Interviewer: This site on the Activator of Hsp90 ATPase 1 family protein from Streptomyces mixes greasy side chains with charged ones, so an antibody has to cover the former without stranding the latter away from water.

The target sequence is MTTTLPLRAHVADGRYTVSTIELVDPMPDGMAFETMVFDTIVDDEVDSRRYRTSTEAVSGHAAFLREIQLIEDALAP

The starting Fv is VH: QVQLVQSGAEVKKPGASVKVSCKAFGYNFTSQYIHWVRQAPGQGLEWVGWIKPADGETNYAQKFQGRVTMTRDTSISTAYMELSRLRSDDTAVYYCARENRISRALDIWGQGTMVTVSS VL: DIQMTQSPSSVSASVGDRVTIACRASESNIIGLNWYQQRPGKAPQLLIYASQFLQSGVPSRFSGSGSGTDFTLTINSLQPEDFATYYCQQNYKGPVTFGGGTKLEIK

Structure prediction before any mutation:
Amino acid sequence: MTTTLPLRAHVADGRYTVSTIELVDPMPDGMAFETMVFDTIVDDEVDSRRYRTSTEAVSGHAAFLREIQLIEDALAP
Amino acid sequence: QVQLVQSGAEVKKPGASVKVSCKAFGYNFTSQYIHWVRQAPGQGLEWVGWIKPADGETNYAQKFQGRVTMTRDTSISTAYMELSRLRSDDTAVYYCARENRISRALDIWGQGTMVTVSS
Amino acid sequence: DIQMTQSPSSVSASVGDRVTIACRASESNIIGLNWYQQRPGKAPQLLIYASQFLQSGVPSRFSGSGSGTDFTLTINSLQPEDFATYYCQQNYKGPVTFGGGTKLEIK
């Protein structure tokens, strides 16, 4: 089963929005996909990752969500 | 790309002050903390403190309390660390580093600024 | 303040070896630990965050594990570029603290 882009999810009780897209213009180094993480408190992007393939981007999107949630769970009182 | 670029090397006499700058590129300067970390020749890493660029809040290591002042100018995306009453054991490379809001790790480091304190 | 004790302070190894570096926290309940590599004359670079997650661009031969008080960084199949000094760091409780460093030298 293949998940397709774009992908968007909320994590850490909606504090972060994670968005993964295919770039309109690939980066000079051949990166064609990007995950962006937005912090709703700062109202801006606070992290990003780039990928060459859509398969890497889909996997990377899921990995980023898991990492953010694990870290936020560890920091909760 | 995301980077931090620091001011150039400084040579100071004991008792003077030094102010090192750290200019941020490629990200929203106010979204992440800036840390200062120093390293004396041949020694390990020593945390000096952090500044929150959005509001200027600071937190200093106890060893530097009263001698260090961290400031920022958000209009030029630049953080500063000023260390006063310098002594020879303040000779070190001073790094600025960005704390990634997600990972809580120092994911981007400046190139370092050598500060030499000698008579 | 949480003290981070690294061991060994130095290690000699050959290309292809597996190396494990330890970091011990003075208090339990340390949820995560960050690891940095510093090559001679260069700024430190982030390798591992939150004990186990590989920073983007870091080779998969690096891995981190541990919880509570005992944490490790493992390098599988050591490469020439891995000869450097490694630091652990906590930034999850109280003032930021670093380990004393572990220098990895070519044998």

How should we read the comparisons?

Designer: Every structure and every effect on binding here is computed, not measured. Each variant is built on the incumbent, the best design so far, and judged against it. Binder residues are marked heavy or light, and all others are the target's. Numbering runs sequentially along each chain, not by an antibody scheme.

Interviewer: True or false: heavy p.Ile102Trp/heavy p.Arg104Met/light p.Phe53Ile would favor binding.

Designer: False; predicted binding is far worse. In the start, heavy Ile102 in CDR-H3 nestles against Tyr16, Val46 and Ile68, heavy Arg104 lies on Leu75, and light Phe53 in CDR-L2 covers Glu67 and Leu70. The variant cannot be placed reliably. Tryptophan may be too bulky, but the three edits cannot be separated.

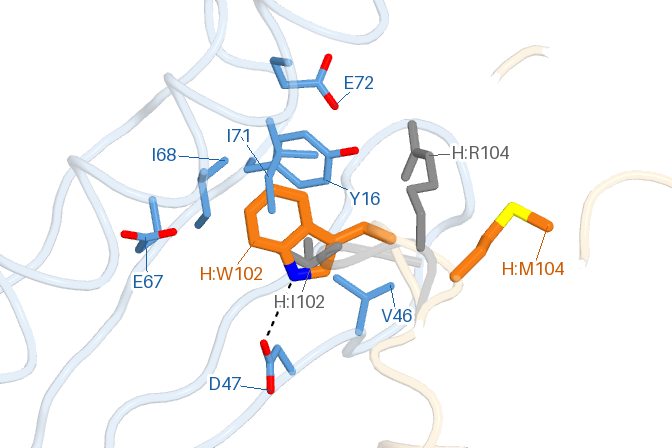
Heavy p.Ile102Trp/p.Arg104Met, with old side chains gray, new ones orange, and target residues including Tyr16, Val46 and Ile68 blue. The close-ups each come from a single predicted structure, whose polar contacts are dashed; the text goes by what most predictions agree on, which may be fewer bonds.

Interviewer: Were the binder to carry heavy p.Gln32Ser/heavy p.Asn100Tyr/light p.Phe53Asn, how would it fare?

Designer: Likely worse than the incumbent. Heavy Gln32 hydrogen-bonds to the Val46 backbone, and heavy Asn100 to Asp47. Serine may fall short, tyrosine may crowd its site, and asparagine offers less nonpolar surface, though no dependable structure emerges to confirm this.

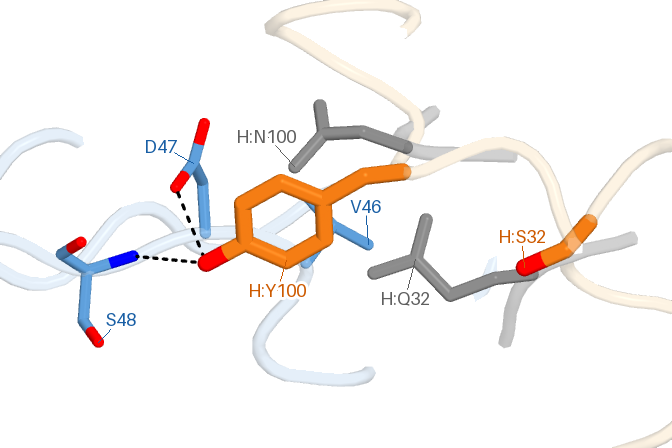
Heavy p.Asn100Tyr/p.Gln32Ser with target Val46, Asp47 and Ser48.

Interviewer: Is it true that heavy p.Ile102Phe would leave binding unaffected?

Designer: No, predicted binding drops. The pose becomes uncertain with this edit alone. I infer that the hydrophobic patch formed by Tyr16, Val46 and Ile68 suits a compact, branched side chain better than a broad ring.

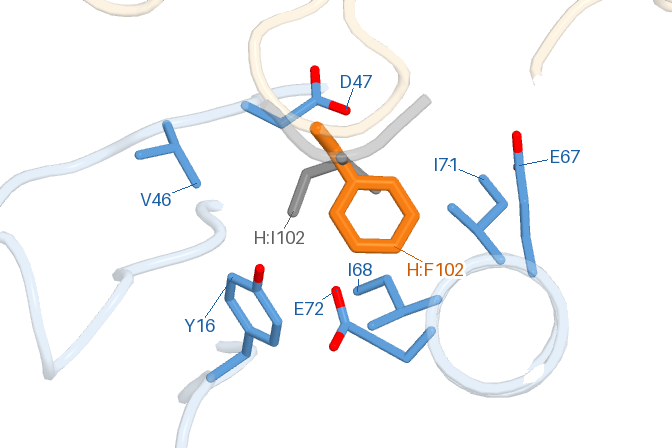
Heavy p.Ile102Phe with target Tyr16, Val46 and Ile68.

Interviewer: Would the binder bind better or worse after light p.Asn29Ile/p.Ile30Ala?

Designer: Far better, by prediction, and this becomes the incumbent. Neither original CDR-L1 residue keeps a steady contact. Now light Ile29 grazes Leu75, light Ala30 brushes Ala74 and Leu75, and light Phe53 gains Ile71. Such modest contacts hardly explain so large a gain; perhaps the loop sits more comfortably against the end of the target helix.

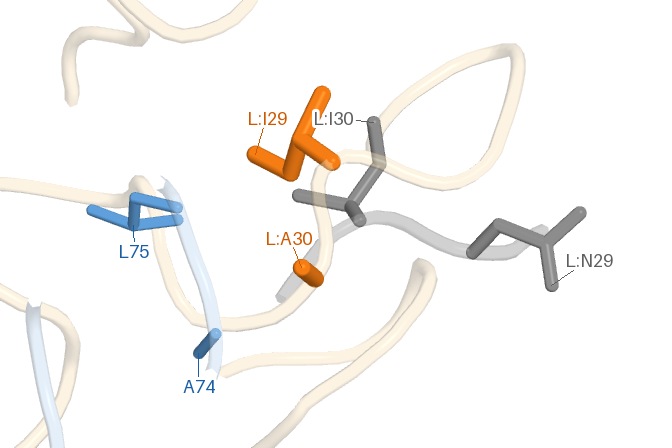
Light p.Asn29Ile/p.Ile30Ala with target Ala74 and Leu75.

Interviewer: Would heavy p.Ser103Trp help or hurt?

Designer: It is predicted to hurt. The serine only skims Ile71, whereas tryptophan hydrogen-bonds to Asp47 and presses against Phe64, Glu67, Ile68 and Ile71. However, light Tyr49 loses its bond to Arg49. The extra contact may come at the price of crowding.

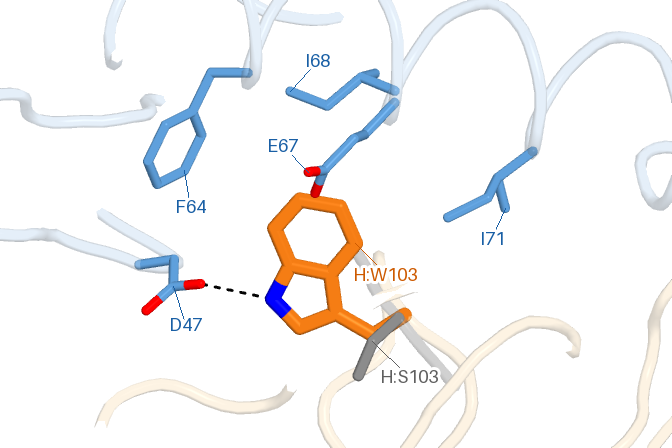
Heavy p.Ser103Trp with target Asp47, Phe64, Glu67, Ile68 and Ile71.

Interviewer: True or false: heavy p.Arg104Leu/light p.Ser56Pro would favor binding.

Designer: False; modelled binding is about the same, so the incumbent stays. Heavy Arg104 forms a salt bridge with Glu72 and holds Leu75 through packing and a backbone hydrogen bond. Leucine keeps none of that, while light Pro56 rests against Arg49, which serine only grazed. Either the changes offset each other or neither matters much.

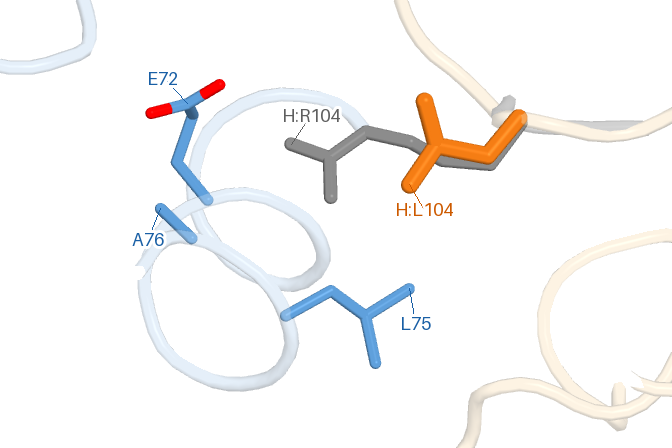
Heavy p.Arg104Leu with target Glu72, Leu75 and Ala76.

Interviewer: How would the binder fare with heavy p.Asn100Arg/heavy p.Arg104Trp/light p.Phe53Leu?

Designer: Likely far worse. The edits replace partners of Asp47 on a strand and of the helix from Glu67 to Leu75, and no trustworthy pose remains. Two bulkier residues may be more than CDR-H3 can accommodate.

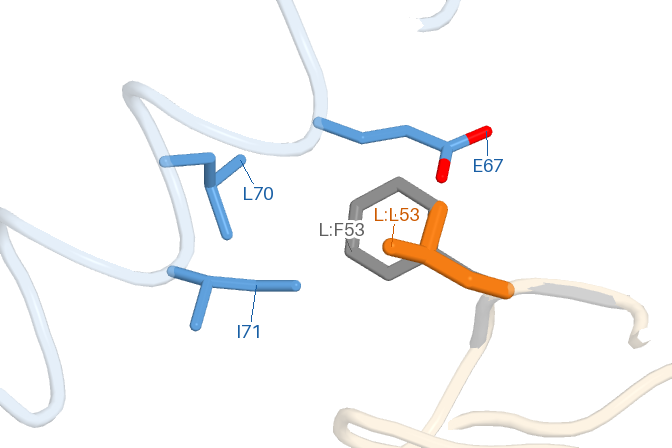
Light p.Phe53Leu, laid onto the earlier design's pose, with target Glu67, Leu70 and Ile71.

Interviewer: Is it true that light p.Ala30Lys/p.Tyr49Trp/p.Tyr92Glu would leave binding unaffected?

Designer: No, predicted binding rises, and all three edits carry forward. Where alanine made only glancing contact, light Lys30 lies along Leu75 and hydrogen-bonds to the Ala74 backbone. Light Trp49, a framework residue, gives up tyrosine's bonds to Arg49 and Glu67 but covers Glu67 and Ile71. Light Glu92 in CDR-L3 keeps the contact with Leu75, and heavy Ile102 gains Phe64. Lysine plausibly suits the exposed carbonyls at a helix end, but no edit earns the credit alone.

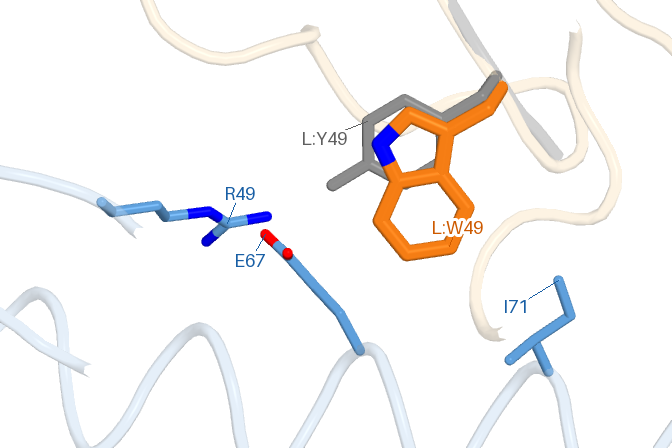
Light p.Tyr49Trp with target Arg49, Glu67 and Ile71.

Interviewer: Is binding better or worse after heavy p.Arg101Phe/heavy p.Ile102Leu/light p.Phe53Tyr?

Designer: Far worse, the prediction says. Heavy Arg101 pairs with Asp39 and leans on Val42 and Val46, and phenylalanine cannot make that salt bridge. Leucine moves the branch point of the closely surrounded heavy Ile102, while light Tyr53 adds a hydroxyl to the ring that covered Glu67 and Leu70. The new contacts are too uncertain to apportion blame.

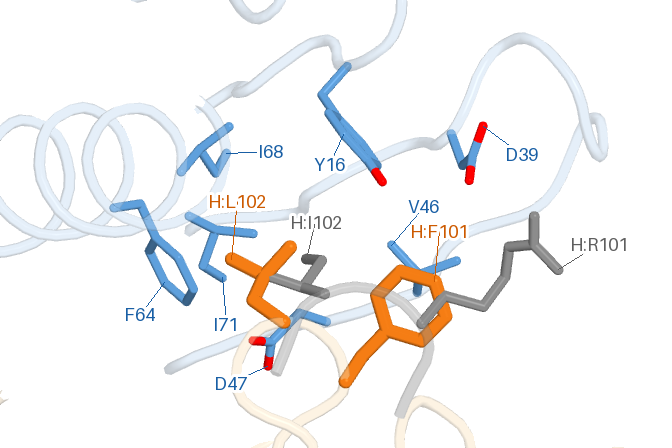
Heavy p.Arg101Phe/p.Ile102Leu with target Tyr16, Asp39, Val46 and Phe64.

Interviewer: Would heavy p.Arg104Gly/light p.Trp49Tyr help or hurt?

Designer: Hurt, as modelled. Glycine drops the hold on Leu75 and may loosen CDR-H3. Light Tyr49 recovers its bonds to Arg49 and Glu67, while heavy Ile102 loses Phe64. The restored bonds apparently do not cover the losses.

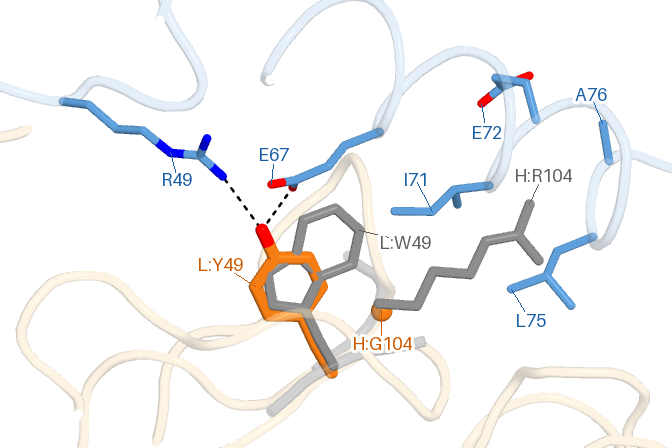
Heavy p.Arg104Gly/light p.Trp49Tyr with target Arg49, Glu67, Ile71 and Leu75.

Interviewer: True or false: heavy p.Arg101Leu/light p.Lys30Val/light p.Ser56Glu would favor binding.

Designer: False; it is predicted to disfavor binding strongly. The side chains that bond to Asp39 and the Ala74 backbone both give way to nonpolar ones. Light Glu56 could in principle pair with Arg49, but there is no credible pose to show it.

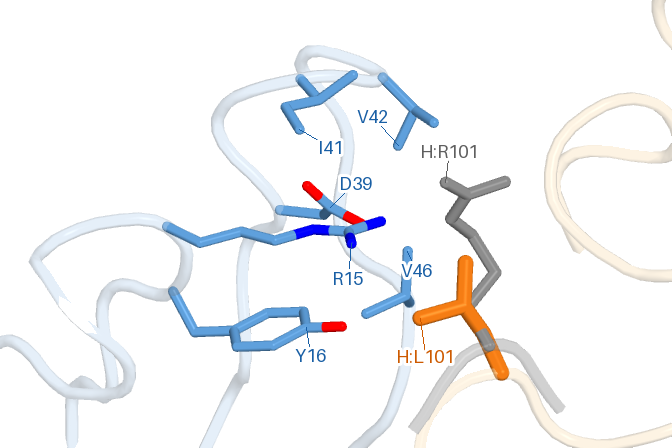
Heavy p.Arg101Leu with target Arg15, Asp39, Val42 and Val46.

Interviewer: Were the binder to carry heavy p.Ser31Lys/light p.Gly32Thr, how would it fare?

Designer: Likely far worse. In CDR-H1, heavy Lys31 turns serine's faint contacts into packing against Val42 and Asp44, plus a bond to the Val42 backbone. Light Thr32, like glycine, just brushes Leu75. Elsewhere, heavy Asn28 and heavy Gln32 lose packing, and heavy Arg104 loses its bond to Leu75 and nears the like-charged Arg15. Either larger residue might be displacing its neighbours.

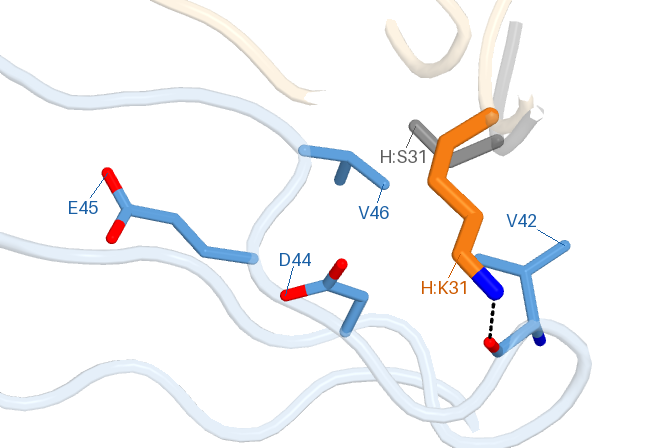
Heavy p.Ser31Lys with target Val42, Asp44, Glu45 and Val46.

Interviewer: Is it true that heavy p.Ser31Thr would leave binding unaffected?

Designer: No, computed binding rises, making this the incumbent. Serine only skirts Val42, Glu45 and Val46, whereas threonine settles against Val42 and Asp44, although heavy Asn28 loses its packing on Asp44. The added methyl probably fills a small gap beside this target loop while the hydroxyl is retained.

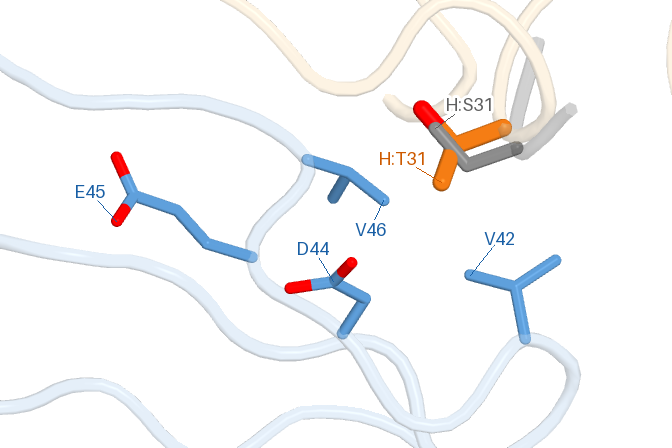
Heavy p.Ser31Thr with target Val42, Asp44, Glu45 and Val46.

Interviewer: Would the binder bind better or worse after heavy p.Asn28Val/light p.Ala50Ser?

Designer: Far worse, by prediction. Valine cannot keep asparagine's hydrogen bond to Asp44, and the more polar light Ser50 loses alanine's contact with Ile71. The antibody shifts, putting heavy Val28 against Glu34, Met36 and Ser48 and breaking the salt bridge from heavy Arg101 to Asp39. Either original residue may help hold the alignment.

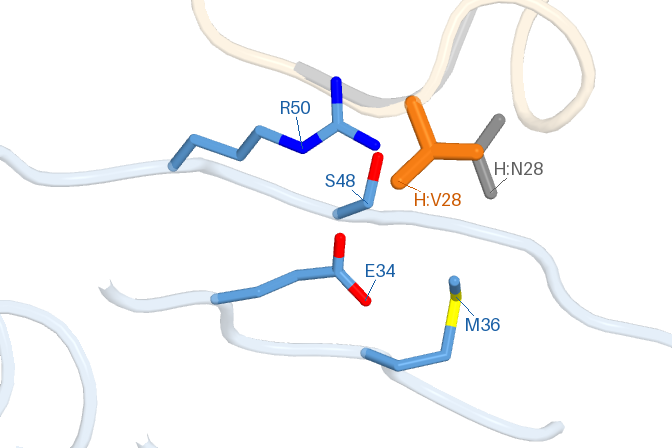
Heavy p.Asn28Val, with the old binder laid onto the new pose, beside target Glu34, Met36, Ser48 and Arg50.

Interviewer: Would heavy p.Gln32Phe/light p.Trp49Tyr help or hurt?

Designer: Neither, really; expected binding is similar, and the incumbent stays. Heavy Phe32 exchanges a bond to the Val46 backbone for packing on that residue. Light Tyr49 again bonds to Arg49 and Glu67, while heavy Ile102 loses Asp47 and Phe64. These trades may roughly balance.

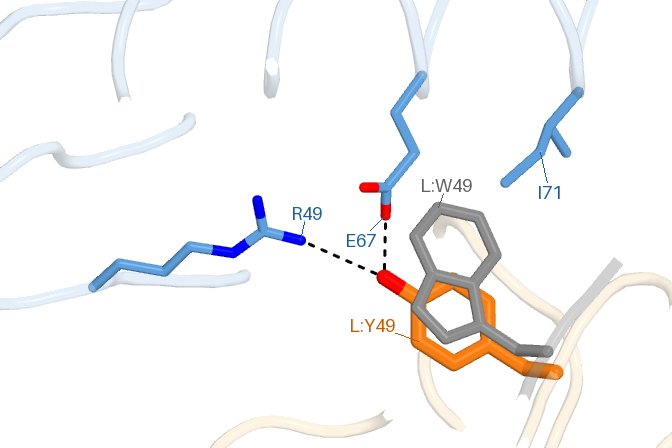
Light p.Trp49Tyr with target Arg49, Glu67 and Ile71.

Interviewer: True or false: heavy p.Asn100His/light p.Lys30Gly would favor binding.

Designer: False; predicted binding falls sharply. Histidine still hydrogen-bonds to Asp47, but within a different pose, and light Gly30 loses lysine's grip on Ala74 and Leu75. Preserving one bond does not guarantee preserving the arrangement around it.

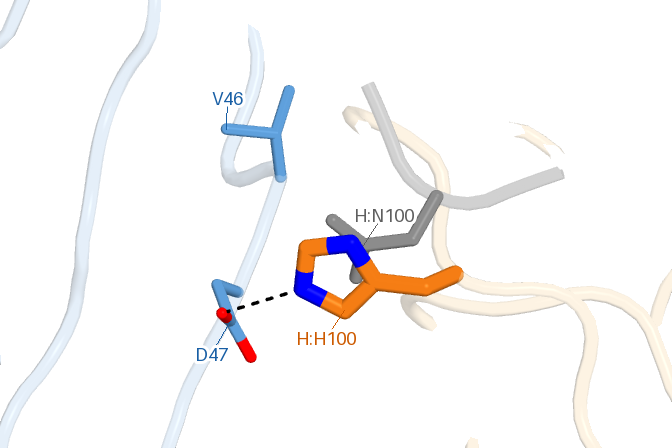
Heavy p.Asn100His with target Val46 and Asp47.

Interviewer: How would the binder fare carrying light p.Ile31Lys/p.Trp49Phe/p.Phe53Leu?

Designer: Likely worse. Light Lys31 keeps Leu75 but swaps isoleucine's contact with Ala74 for a bond to the Ala76 backbone. The smaller light Phe49 and light Leu53 stay on the helix, yet both leave Glu67. The pose slides and heavy Asn28 loses its bond to Asp44, suggesting that light-chain packing helps position the heavy chain.

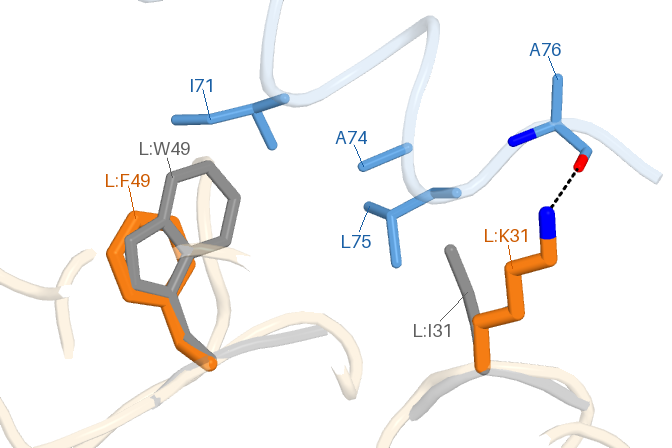
Light p.Ile31Lys/p.Trp49Phe, with the old binder laid onto the new pose, beside target Ile71, Ala74, Leu75 and Ala76.

Interviewer: Is it true that heavy p.Gln32Gly/light p.Ile29Val would leave binding unaffected?

Designer: No, modelled binding drops. Glycine loses the bond to Val46 without offering packing in return, as phenylalanine did. Light Val29 grazes Leu75 much as isoleucine does, so the heavy edit seems the likelier cause, though it is not isolated.

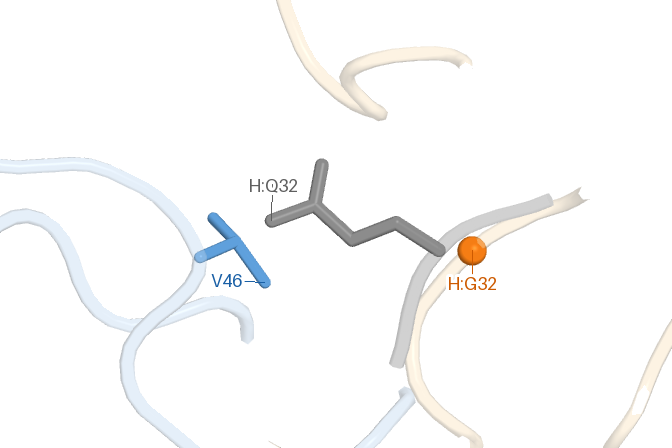
Heavy p.Gln32Gly with target Val46.

Interviewer: Which design comes out best overall?

Designer: The one carrying heavy p.Ser31Thr and light p.Asn29Ile/p.Ile30Lys/p.Tyr49Trp/p.Tyr92Glu. It is predicted to bind far better than the start, with a confidently modelled interface.

Its sequence is VH: QVQLVQSGAEVKKPGASVKVSCKAFGYNFTTQYIHWVRQAPGQGLEWVGWIKPADGETNYAQKFQGRVTMTRDTSISTAYMELSRLRSDDTAVYYCARENRISRALDIWGQGTMVTVSS VL: DIQMTQSPSSVSASVGDRVTIACRASESIKIGLNWYQQRPGKAPQLLIWASQFLQSGVPSRFSGSGSGTDFTLTINSLQPEDFATYYCQQNEKGPVTFGGGTKLEIK

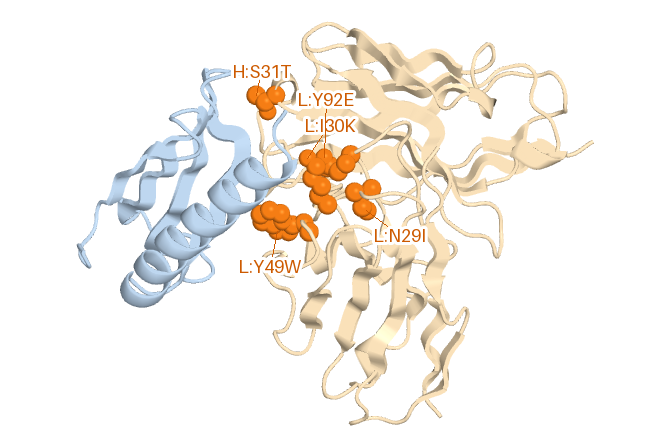
The whole final complex, with the target pale blue, the binder pale orange, and side chains that differ from the start as orange spheres.

Interviewer: What does this target want from a binder?

Designer: The predictions favor a compact hydrophobic centre with polar partners around it. Heavy Ile102 sits between strands and helix, flanked by heavy Arg101 pairing with Asp39 and heavy Asn100 bonding to Asp47. Heavy Asn28 bonds to Asp44, the small, branched heavy Thr31 meets Val42, and heavy position 32 seems to need a side chain that reaches Val46.

Along the helix, they favor aromatics at light 49 and 53, alanine at light 50, and light Ile29, Lys30, Ile31 and Glu92 around the target's Leu75, although that support comes from grouped edits. Heavy Arg104 also holds Leu75, but appears replaceable in at least one combination.

The clearest things to avoid are large rings at heavy 102 or 103. Combinations that remove the charge at heavy 101, replace heavy Asn100 or light Phe53, or put lysine at heavy 31 with threonine at light 32 also rank lower. Added contact seems to pay only when the rest of the interface stays seated.